Substitutions in a nanobody against an XRE-family helix-turn-helix regulator

The target is a DNA-binding transcriptional regulator with an XRE-family HTH domain, from Microbacterium sp. RURRCA19A.

Target sequence, possibly one domain of the protein: MPSLVRQSDPMNVDEGEHALRRKRVASSIGIFIRETREEKGLSQDSVARISGLSTHAYGCLERGVSPSGRDANPTIDTLLRVSEALEIDLYAIWRIGIRGWQRYSPR

Starting nanobody (VHH), numbered sequentially rather than by an antibody scheme: EVQLVESGGGLVQPGGSLRLSCTASGMISVADEMGWYRQAPGNQRELAATIIGLRFPDYADSVKGRFTISRDKNTVYLQMNSLKPEDTAVYYCHLLNLIRSSPNTEYWGQGTQVTVSS

Predicted complex (target, then binder):
């Protein structure tokens, strides 16, 4: 039997538009914090240590994923600590997330 | 402290192109937002385009598809193609400094005139 629309189920959760928006948000935040870290010449280990994350977990965040392989969903506290390590206002990360969430296909 | 120096405005015929640039004095971060606002006579200043970092642009609907914002760390550019008379305005460079909260977190350039006319 072909799995039509539902292919996937958690089809009712993982393939909705909400999941796609979350993936864009996670990817955008990851790219942004990576580029900010690289501009400042900081290692992933350095930022992870300051942020209270293992270097593996921090690297996953930069790639937009969690250590379990799902889209990254860091806590507000994690984002605050990362913003402090990068010496930027959390608002910068938040604006990137909003742009990733609000991008919709224009017609 | 940051100062913004704009260039590239001028007079152009409809359908023409211009490229604006704005260089920020001093070190700024990819975390900062830079952009362009414009003000036509008799109107309020309005957003034309912004960019956070090097990869996260946003545009007003009126310019989307015709204008492209890009950035090289301290310098932001606005490539303006398919210009229309309605694009005539003073264009102001804008920087939102997100590295530090301070009384001077927002900076404006002096403006450069763009005139689209036959």
């Amino acid at each position: 039997m072909p799995s039509l629309v539902r292919q996937s189920d958690p089809m009712n959760v993982d393939e909705g538009e909400h999941a796609l928006r979350r993936k864009r948000v996670a990817s955008s935040i990851g790219i942004f914090i990576r580029e900010t870290r690289e501009e400042k010449g900081l290692s992933q280990d350095s930022v992870a240590r300051i942020s209270g994350l293992s270097t593996h977990a921090y690297g996953c965040l930069e790639r937009g994923v969690s250590p379990s392989g799902r889209d990254a969903n860091p806590t507000i506290d994690t984002l605050l600590r990362v913003s402090e390590a990068l010496e930027i206002d959390l608002y910068a990360i938040w604006r990137i997330g909003i742009r990733g969430w609000q991008r919709y296909s224009p017609r | 402290e940051v100062q913004l120096v704009e260039s590239g405005g001028g007079l152009v015929q409809p359908g023409g192109s211009l490229r604006l640039s704005c260089t920020a004095s001093g070190m700024i971060s990819v975390a900062d937002e830079m952009g362009w606002y414009r003000q036509a006579p008799g109107n309020q200043r309005e957003l034309a385009a912004t960019i956070i970092g090097l990869r996260f642009p946003d545009y007003a609907d009126s310019v989307k598809g015709r204008f492209t914002i890009s950035r090289d760390k301290n310098t932001v550019y606005l490539q303006m193609n398919s210009l229309k008379p309605e694009d005539t305005a003073v264009y102001y460079c804008h920087l939102l400094n997100l590295i530090r909260s301070s009384p001077n977190t927002e900076y404006w350039g002096q403006g450069t005139q763009v005139t689209v006319s036959s």

All structures and outcomes here reflect how a predictive model sees the interface, and none is a laboratory measurement.

The first mutant, I28R/I52R/D58E/L96E, is a far poorer predicted binder than its parent, the starting design. In the parent's CDR2, I52 lies against target F32, R95, I96 and R99, and D58 rests on target R99, while binder I28 and L96 only graze the target. The mutant cannot be placed with confidence, so its contacts are unknown. An arginine at position 52 would plausibly be repelled by the two target arginines, but with four substitutions together none can be singled out. The parent is kept.

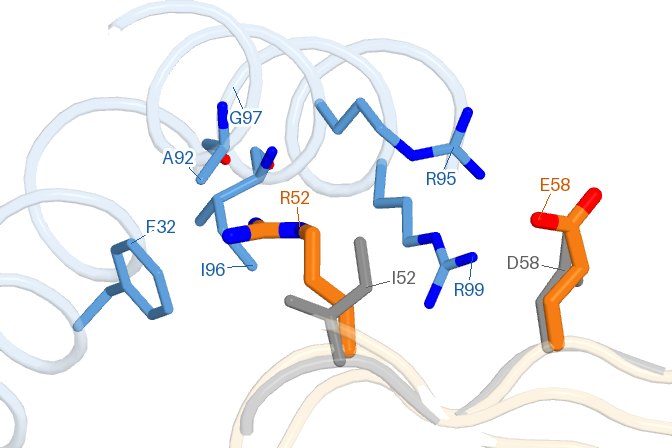
I52R and D58E, overlaid on the parent's pose near target F32, R95, I96 and R99, with old side chains in gray, new ones in orange and target residues in blue. Each close-up shows one of several predicted models, with close polar atoms joined by dashes; a bond that most other predictions lack is treated as absent in the text.

With S29G/R55S/F56Y/P57T, predicted affinity decreases sharply. The parent's S29 hydrogen-bonds to target E39, and its R55 forms a salt bridge with target E35. Binder F56 covers target S28, I31, F32 and I96, and binder P57 just reaches target R99. No reliable binding mode emerges for the mutant. It gives up two side chains that engage glutamates and adds a hydroxyl near a mostly nonpolar patch, any of which could matter. None of the four is carried forward.

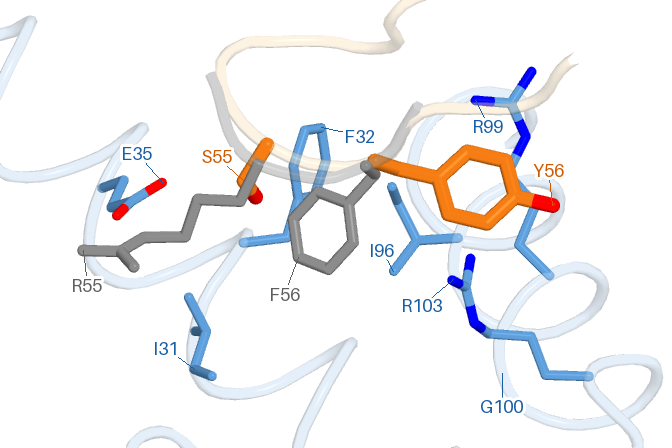
F56Y and R55S, overlaid on the parent's pose near target I31, F32, E35, I96 and R99.

F56I on its own makes predicted binding much weaker. Besides lying across target S28, I31, F32 and I96, the parent's F56 has a backbone hydrogen bond to target R99. Isoleucine is also hydrophobic, but branched where phenylalanine is flat, and with it the model finds no convincing placement for the nanobody. Hydrophobicity alone is apparently not enough at this CDR2 position, and F56 stays.

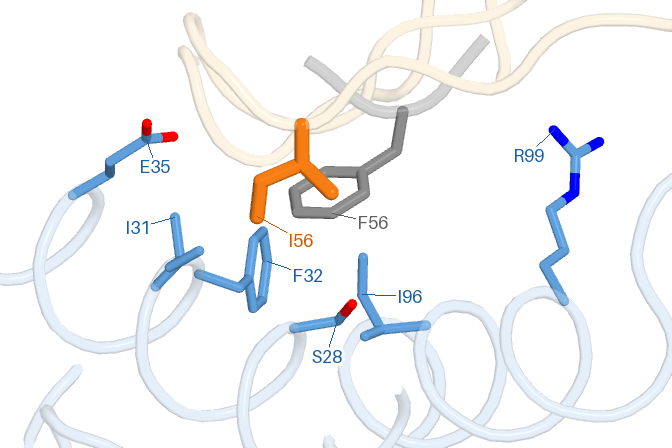
F56I beside target S28, I31, F32, I96 and R99.

The V30K mutant, altered in CDR1, is expected to be a weaker binder. Valine and lysine both lie against target E39 and make a backbone hydrogen bond to it. A positive charge might seem suited to this acidic spot, yet no salt bridge appears. The unchanged contacts do not explain the loss, and the substitution is dropped.

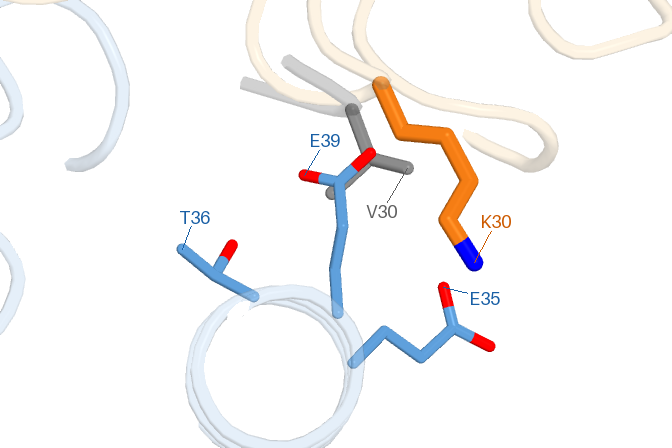
V30K beside target E35, T36 and E39.

S101Y leaves predicted affinity about the same. Neither serine nor tyrosine holds a steady contact with the target from this CDR3 position, so the added ring seems to have nothing to engage. The parent keeps S101.

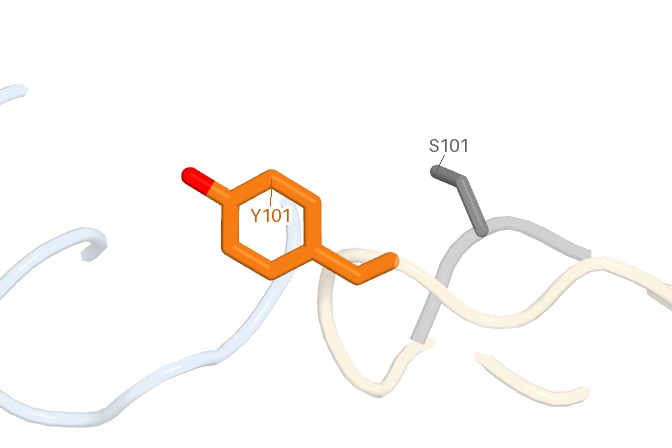
S101Y, with the parent overlaid on the mutant's pose and no target residue near enough to draw.

For I99T, also in CDR3, predicted binding is stronger. The isoleucine only brushes target E87, whereas the threonine brushes target E87, I88 and D89. A smaller, polar side chain may be more comfortable beside this acidic loop, though such faint contacts do not really account for the gain. This mutant becomes the parent.

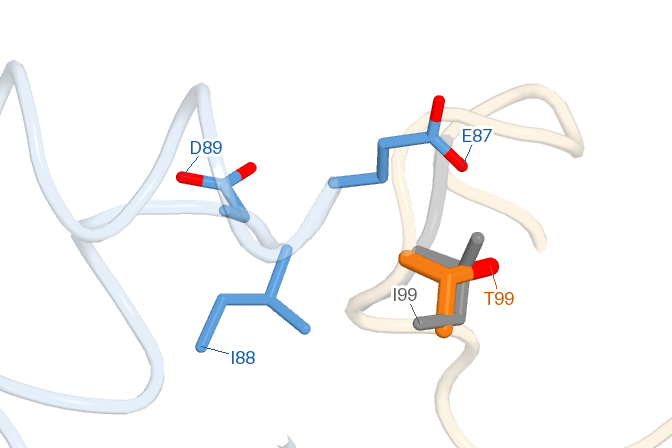
I99T next to target E87, I88 and D89.

L98Y gives a better predicted binder. The leucine, in CDR3, touches target A92 and shares a backbone-to-backbone hydrogen bond with target D89. Tyrosine preserves both interactions, extends the packing to target Y91 and hydrogen-bonds to target R95. Its ring and polar tip probably suit a helix that presents nonpolar surface next to an arginine. L98Y is carried forward with I99T.

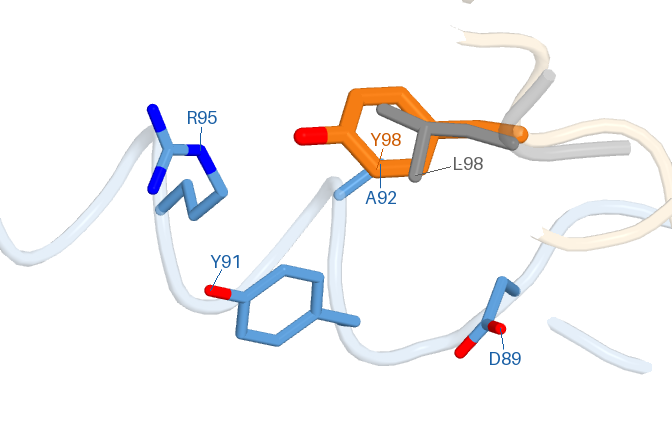
L98Y against target D89, Y91, A92 and R95.

V30P causes a large decrease in predicted affinity. Proline contacts target T36 and E39, but valine's backbone hydrogen bond to E39 is gone, as is the hydrogen bond from neighboring binder S29 to the same glutamate. Proline has no backbone NH to donate and restricts the shape of the loop, which likely undoes CDR1's polar hold on this residue. The parent is unchanged.

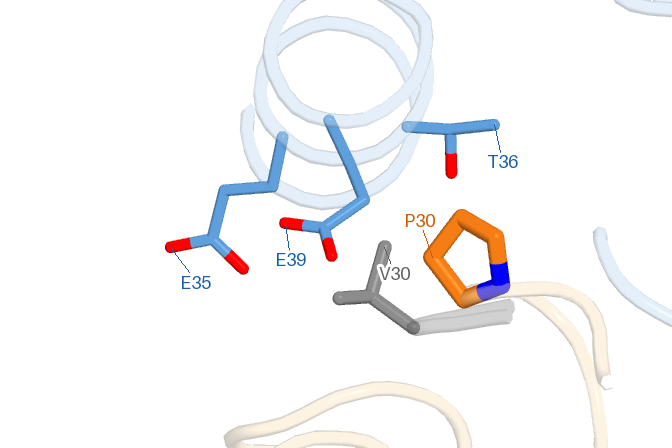
V30P with target E35, T36 and E39.

Predicted binding is essentially unchanged by Y59S. The tyrosine, in CDR2, makes only glancing contact with target R103, and the serine has no lasting contact at all. That fringe interaction appears to be worth little. Y59 is retained.

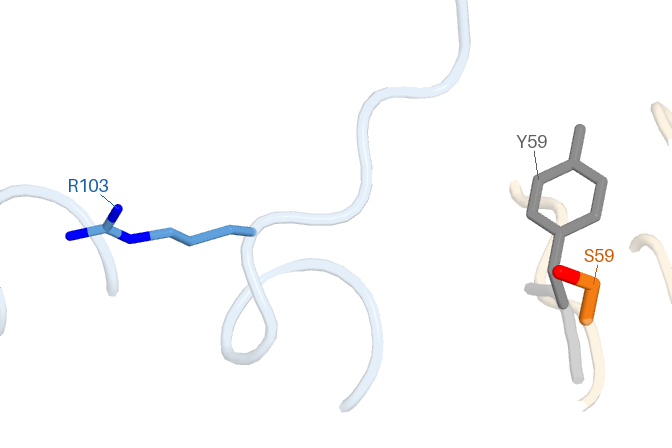
Y59S near target R103.

The P103K mutant is about as good a predicted binder as the parent. The CDR3 proline sits at the edge of contact with target D89, and the lysine does not settle on that aspartate or any other target residue. Binder R100 picks up a hydrogen bond to target S83, with no evident net benefit. The substitution is not adopted.

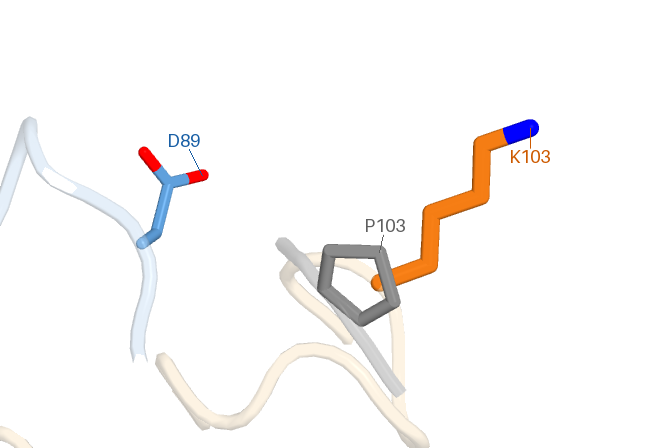
P103K near target D89.

With V30A, predicted binding is weaker. Where valine presses against target E39 and makes a backbone hydrogen bond to it, alanine hardly reaches it. Alanine still has a backbone NH, so the result suggests that some side-chain bulk helps to seat this part of CDR1. The parent keeps its valine.

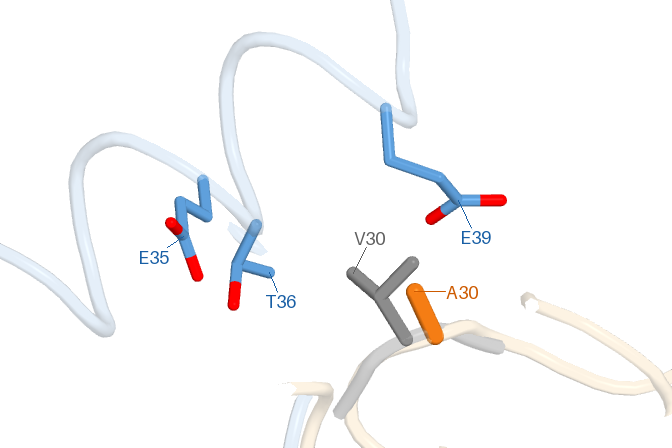
V30A alongside target E35, T36 and E39.

Y98F decreases predicted affinity. Phenylalanine maintains the backbone pairing with target D89 and lies against target D89, Y91, A92 and R95, but the hydrogen bond to R95 disappears. Since the two side chains differ only by a hydroxyl, that bond probably supplies part of tyrosine's advantage, and ring packing does not replace it. Y98 stays.

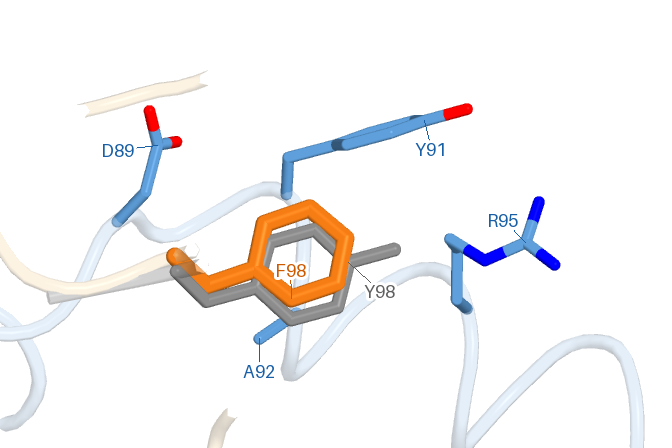
Y98F against target D89, Y91, A92 and R95.

The A31D mutant is expected to be a much weaker binder. In the parent, this CDR1 alanine sets its methyl group against target F32. With aspartate the modelled complex is too uncertain to interpret. A likely cause is that a larger, charged group would have to shed its water to fit against the aromatic ring. A31 is kept.

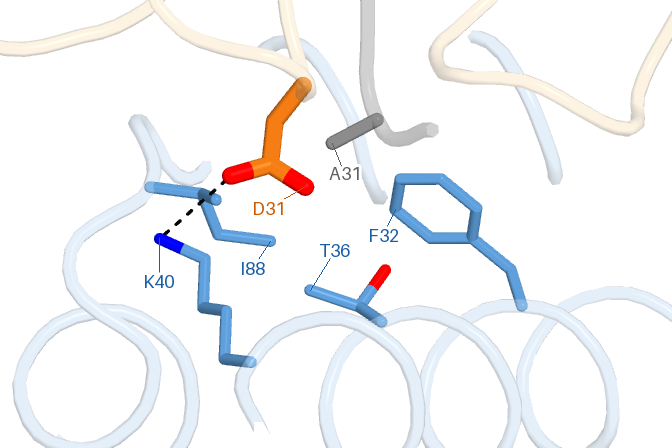
A31D among target F32, T36, K40 and I88.

I52D yields a poorer predicted binder. In this parent the isoleucine contacts target R95, I96 and R99. Aspartate keeps the latter two and forms a salt bridge with R99, but that arginine loses its salt bridge with binder E33 and its hydrogen bond with binder T50. Nearby, binder L54 comes into contact with target S28, I31 and F32, and binder F56 loses touch with S28. The new charge pair seems to displace an existing network instead of adding to it, and I52 remains.

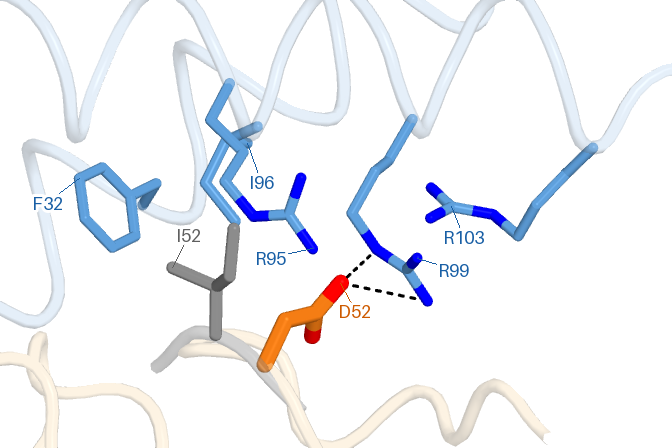
I52D among target F32, R95, I96, R99 and R103.

For V30I/R100L/P103R/N104G, predicted affinity increases. Binder I30 keeps valine's packing and backbone hydrogen bond with target E39 and also reaches target E35. Binder L100, like the arginine before it, pairs backbone to backbone with target E87 and lies along E87 and I88, and it adds contact with target D89. Binder R103 rests on D89 and forms a salt bridge with it, where proline only came close. Binder G104 gives up asparagine's marginal contact with that aspartate.

The wider packing and the salt bridge are both plausible contributors, but no mutant isolates any of these substitutions. Lysine at 103 makes no such bridge in the earlier mutant, so a positive charge there is not enough in itself. All four substitutions pass into the new parent.

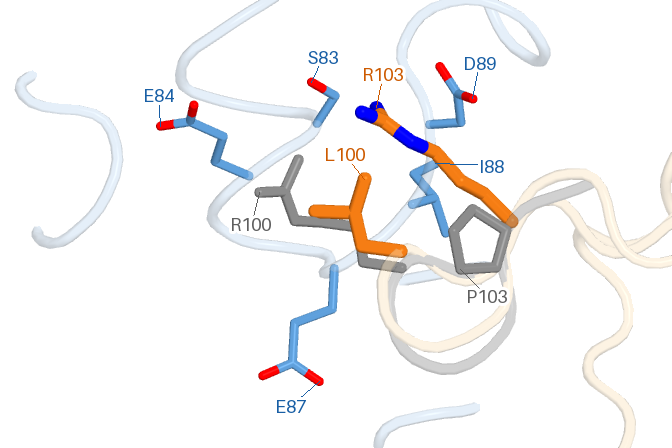
R100L and P103R beside target S83, E84, E87, I88 and D89.

Predicted binding is far weaker with F56R. The parent's phenylalanine still spans target S28, I31, F32 and I96, whereas the mutant has no dependable docked arrangement. Arginine would bring a positive charge onto a largely hydrophobic surface close to target R99, which is probably unfavorable on both counts. It is not carried forward.

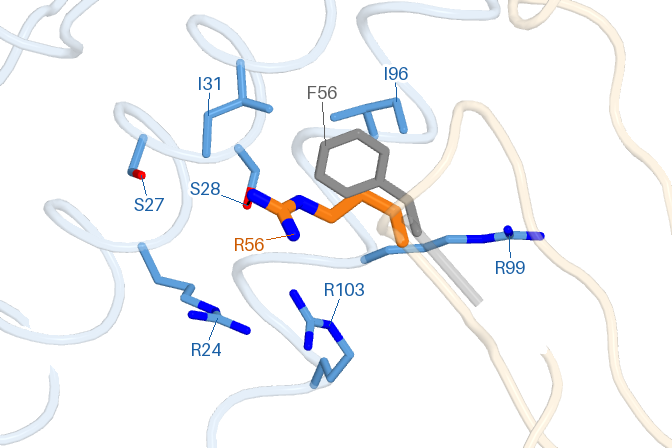
F56R with target R24, S28, I31, I96, R99 and R103.

F56T has little effect on predicted affinity. Threonine contacts target I96 and R99 and retains the backbone hydrogen bond to R99. It loses the ring's contacts with target S28, I31 and F32, and binder I52 also parts from F32. An aromatic ring is therefore not essential in the model, and preserving the backbone bond may matter more than covering the patch. The contacts do not show why threonine is tolerated when isoleucine, similarly branched but tried in an earlier parent, is not. The parent keeps F56.

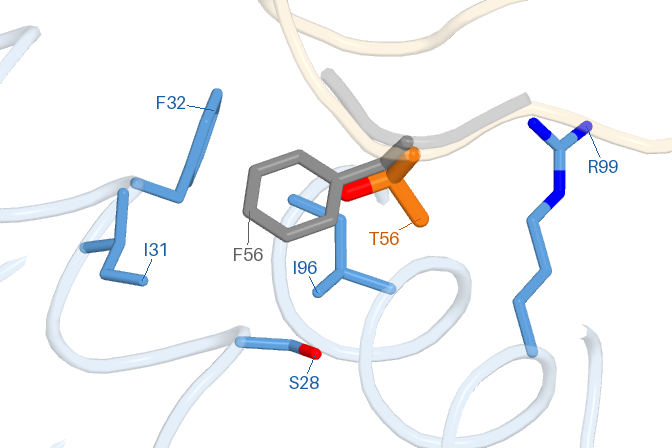
F56T beside target S28, I31, F32, I96 and R99.

The F56L mutant is a much poorer predicted binder. Leucine touches target S28, I31, F32 and I96 just as phenylalanine does, but lacks the backbone hydrogen bond to target R99. Binder L54 and R55 gain backbone hydrogen bonds to target E35, and binder D58 gains a salt bridge with target R99, while binder T50 loses its bond to that arginine. In CDR3, Y98 no longer packs against target D89, and L100 loses its backbone pairing with target E87. Such scattered changes suggest that the nanobody shifts as a whole, at a cost the new bonds do not repay. F56 stays.

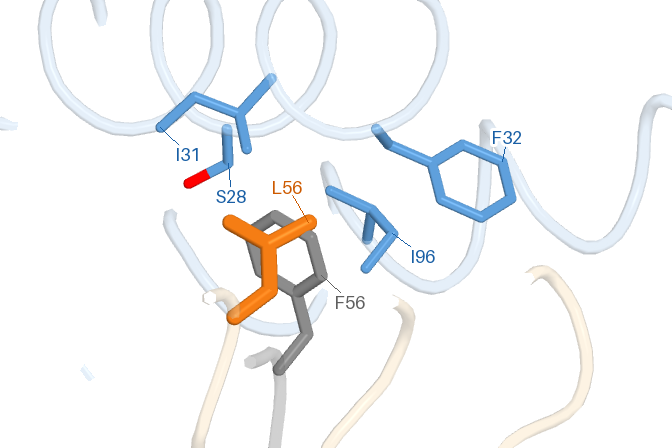
F56L against target S28, I31, F32 and I96.

The best design overall is V30I/L98Y/I99T/R100L/P103R/N104G. It is expected to be a much stronger binder than the starting nanobody, and its interface is modelled with confidence. That interface also includes a salt bridge from the unchanged framework residue K73 to target E39.

Final sequence: EVQLVESGGGLVQPGGSLRLSCTASGMISIADEMGWYRQAPGNQRELAATIIGLRFPDYADSVKGRFTISRDKNTVYLQMNSLKPEDTAVYYCHLLNYTLSSRGTEYWGQGTQVTVSS

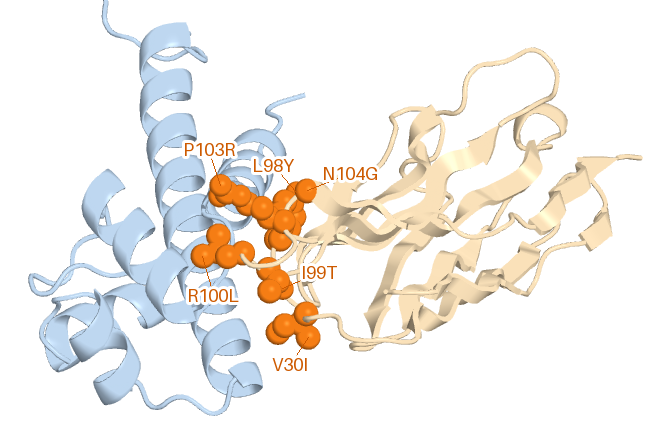
The whole final complex, with the target in pale blue, the binder in pale orange and side chains that differ from the start as orange spheres.

Against this target, the predictions favor a binder that engages with all three CDRs. In CDR1, S29 and the backbone of residue 30 hydrogen-bond to target E39. Position 30 suits valine or, in the combination tried, isoleucine, and position 31 suits a small nonpolar residue against target F32. At the center, binder I52 supplies hydrophobic packing, E33 pairs with target R95 and R99, T50 bonds to target R99, and R55 pairs with target E35. Position 56 accepts phenylalanine or threonine, both of which keep the backbone bond to target R99.

In CDR3, the predictions favor backbone pairing from positions 98 and 100 to target D89 and E87, a tyrosine at 98 that reaches target R95, and threonine over isoleucine at 99. Binder L100 and R103 fit beside the target's acidic loop, although they are supported only as part of a group. The single substitutions tried at binder 59, 101 and 103 make little difference. The ones to avoid are proline, alanine or lysine at 30, aspartate at 31 or 52, isoleucine, leucine or arginine at 56, and removal of the hydroxyl at 98.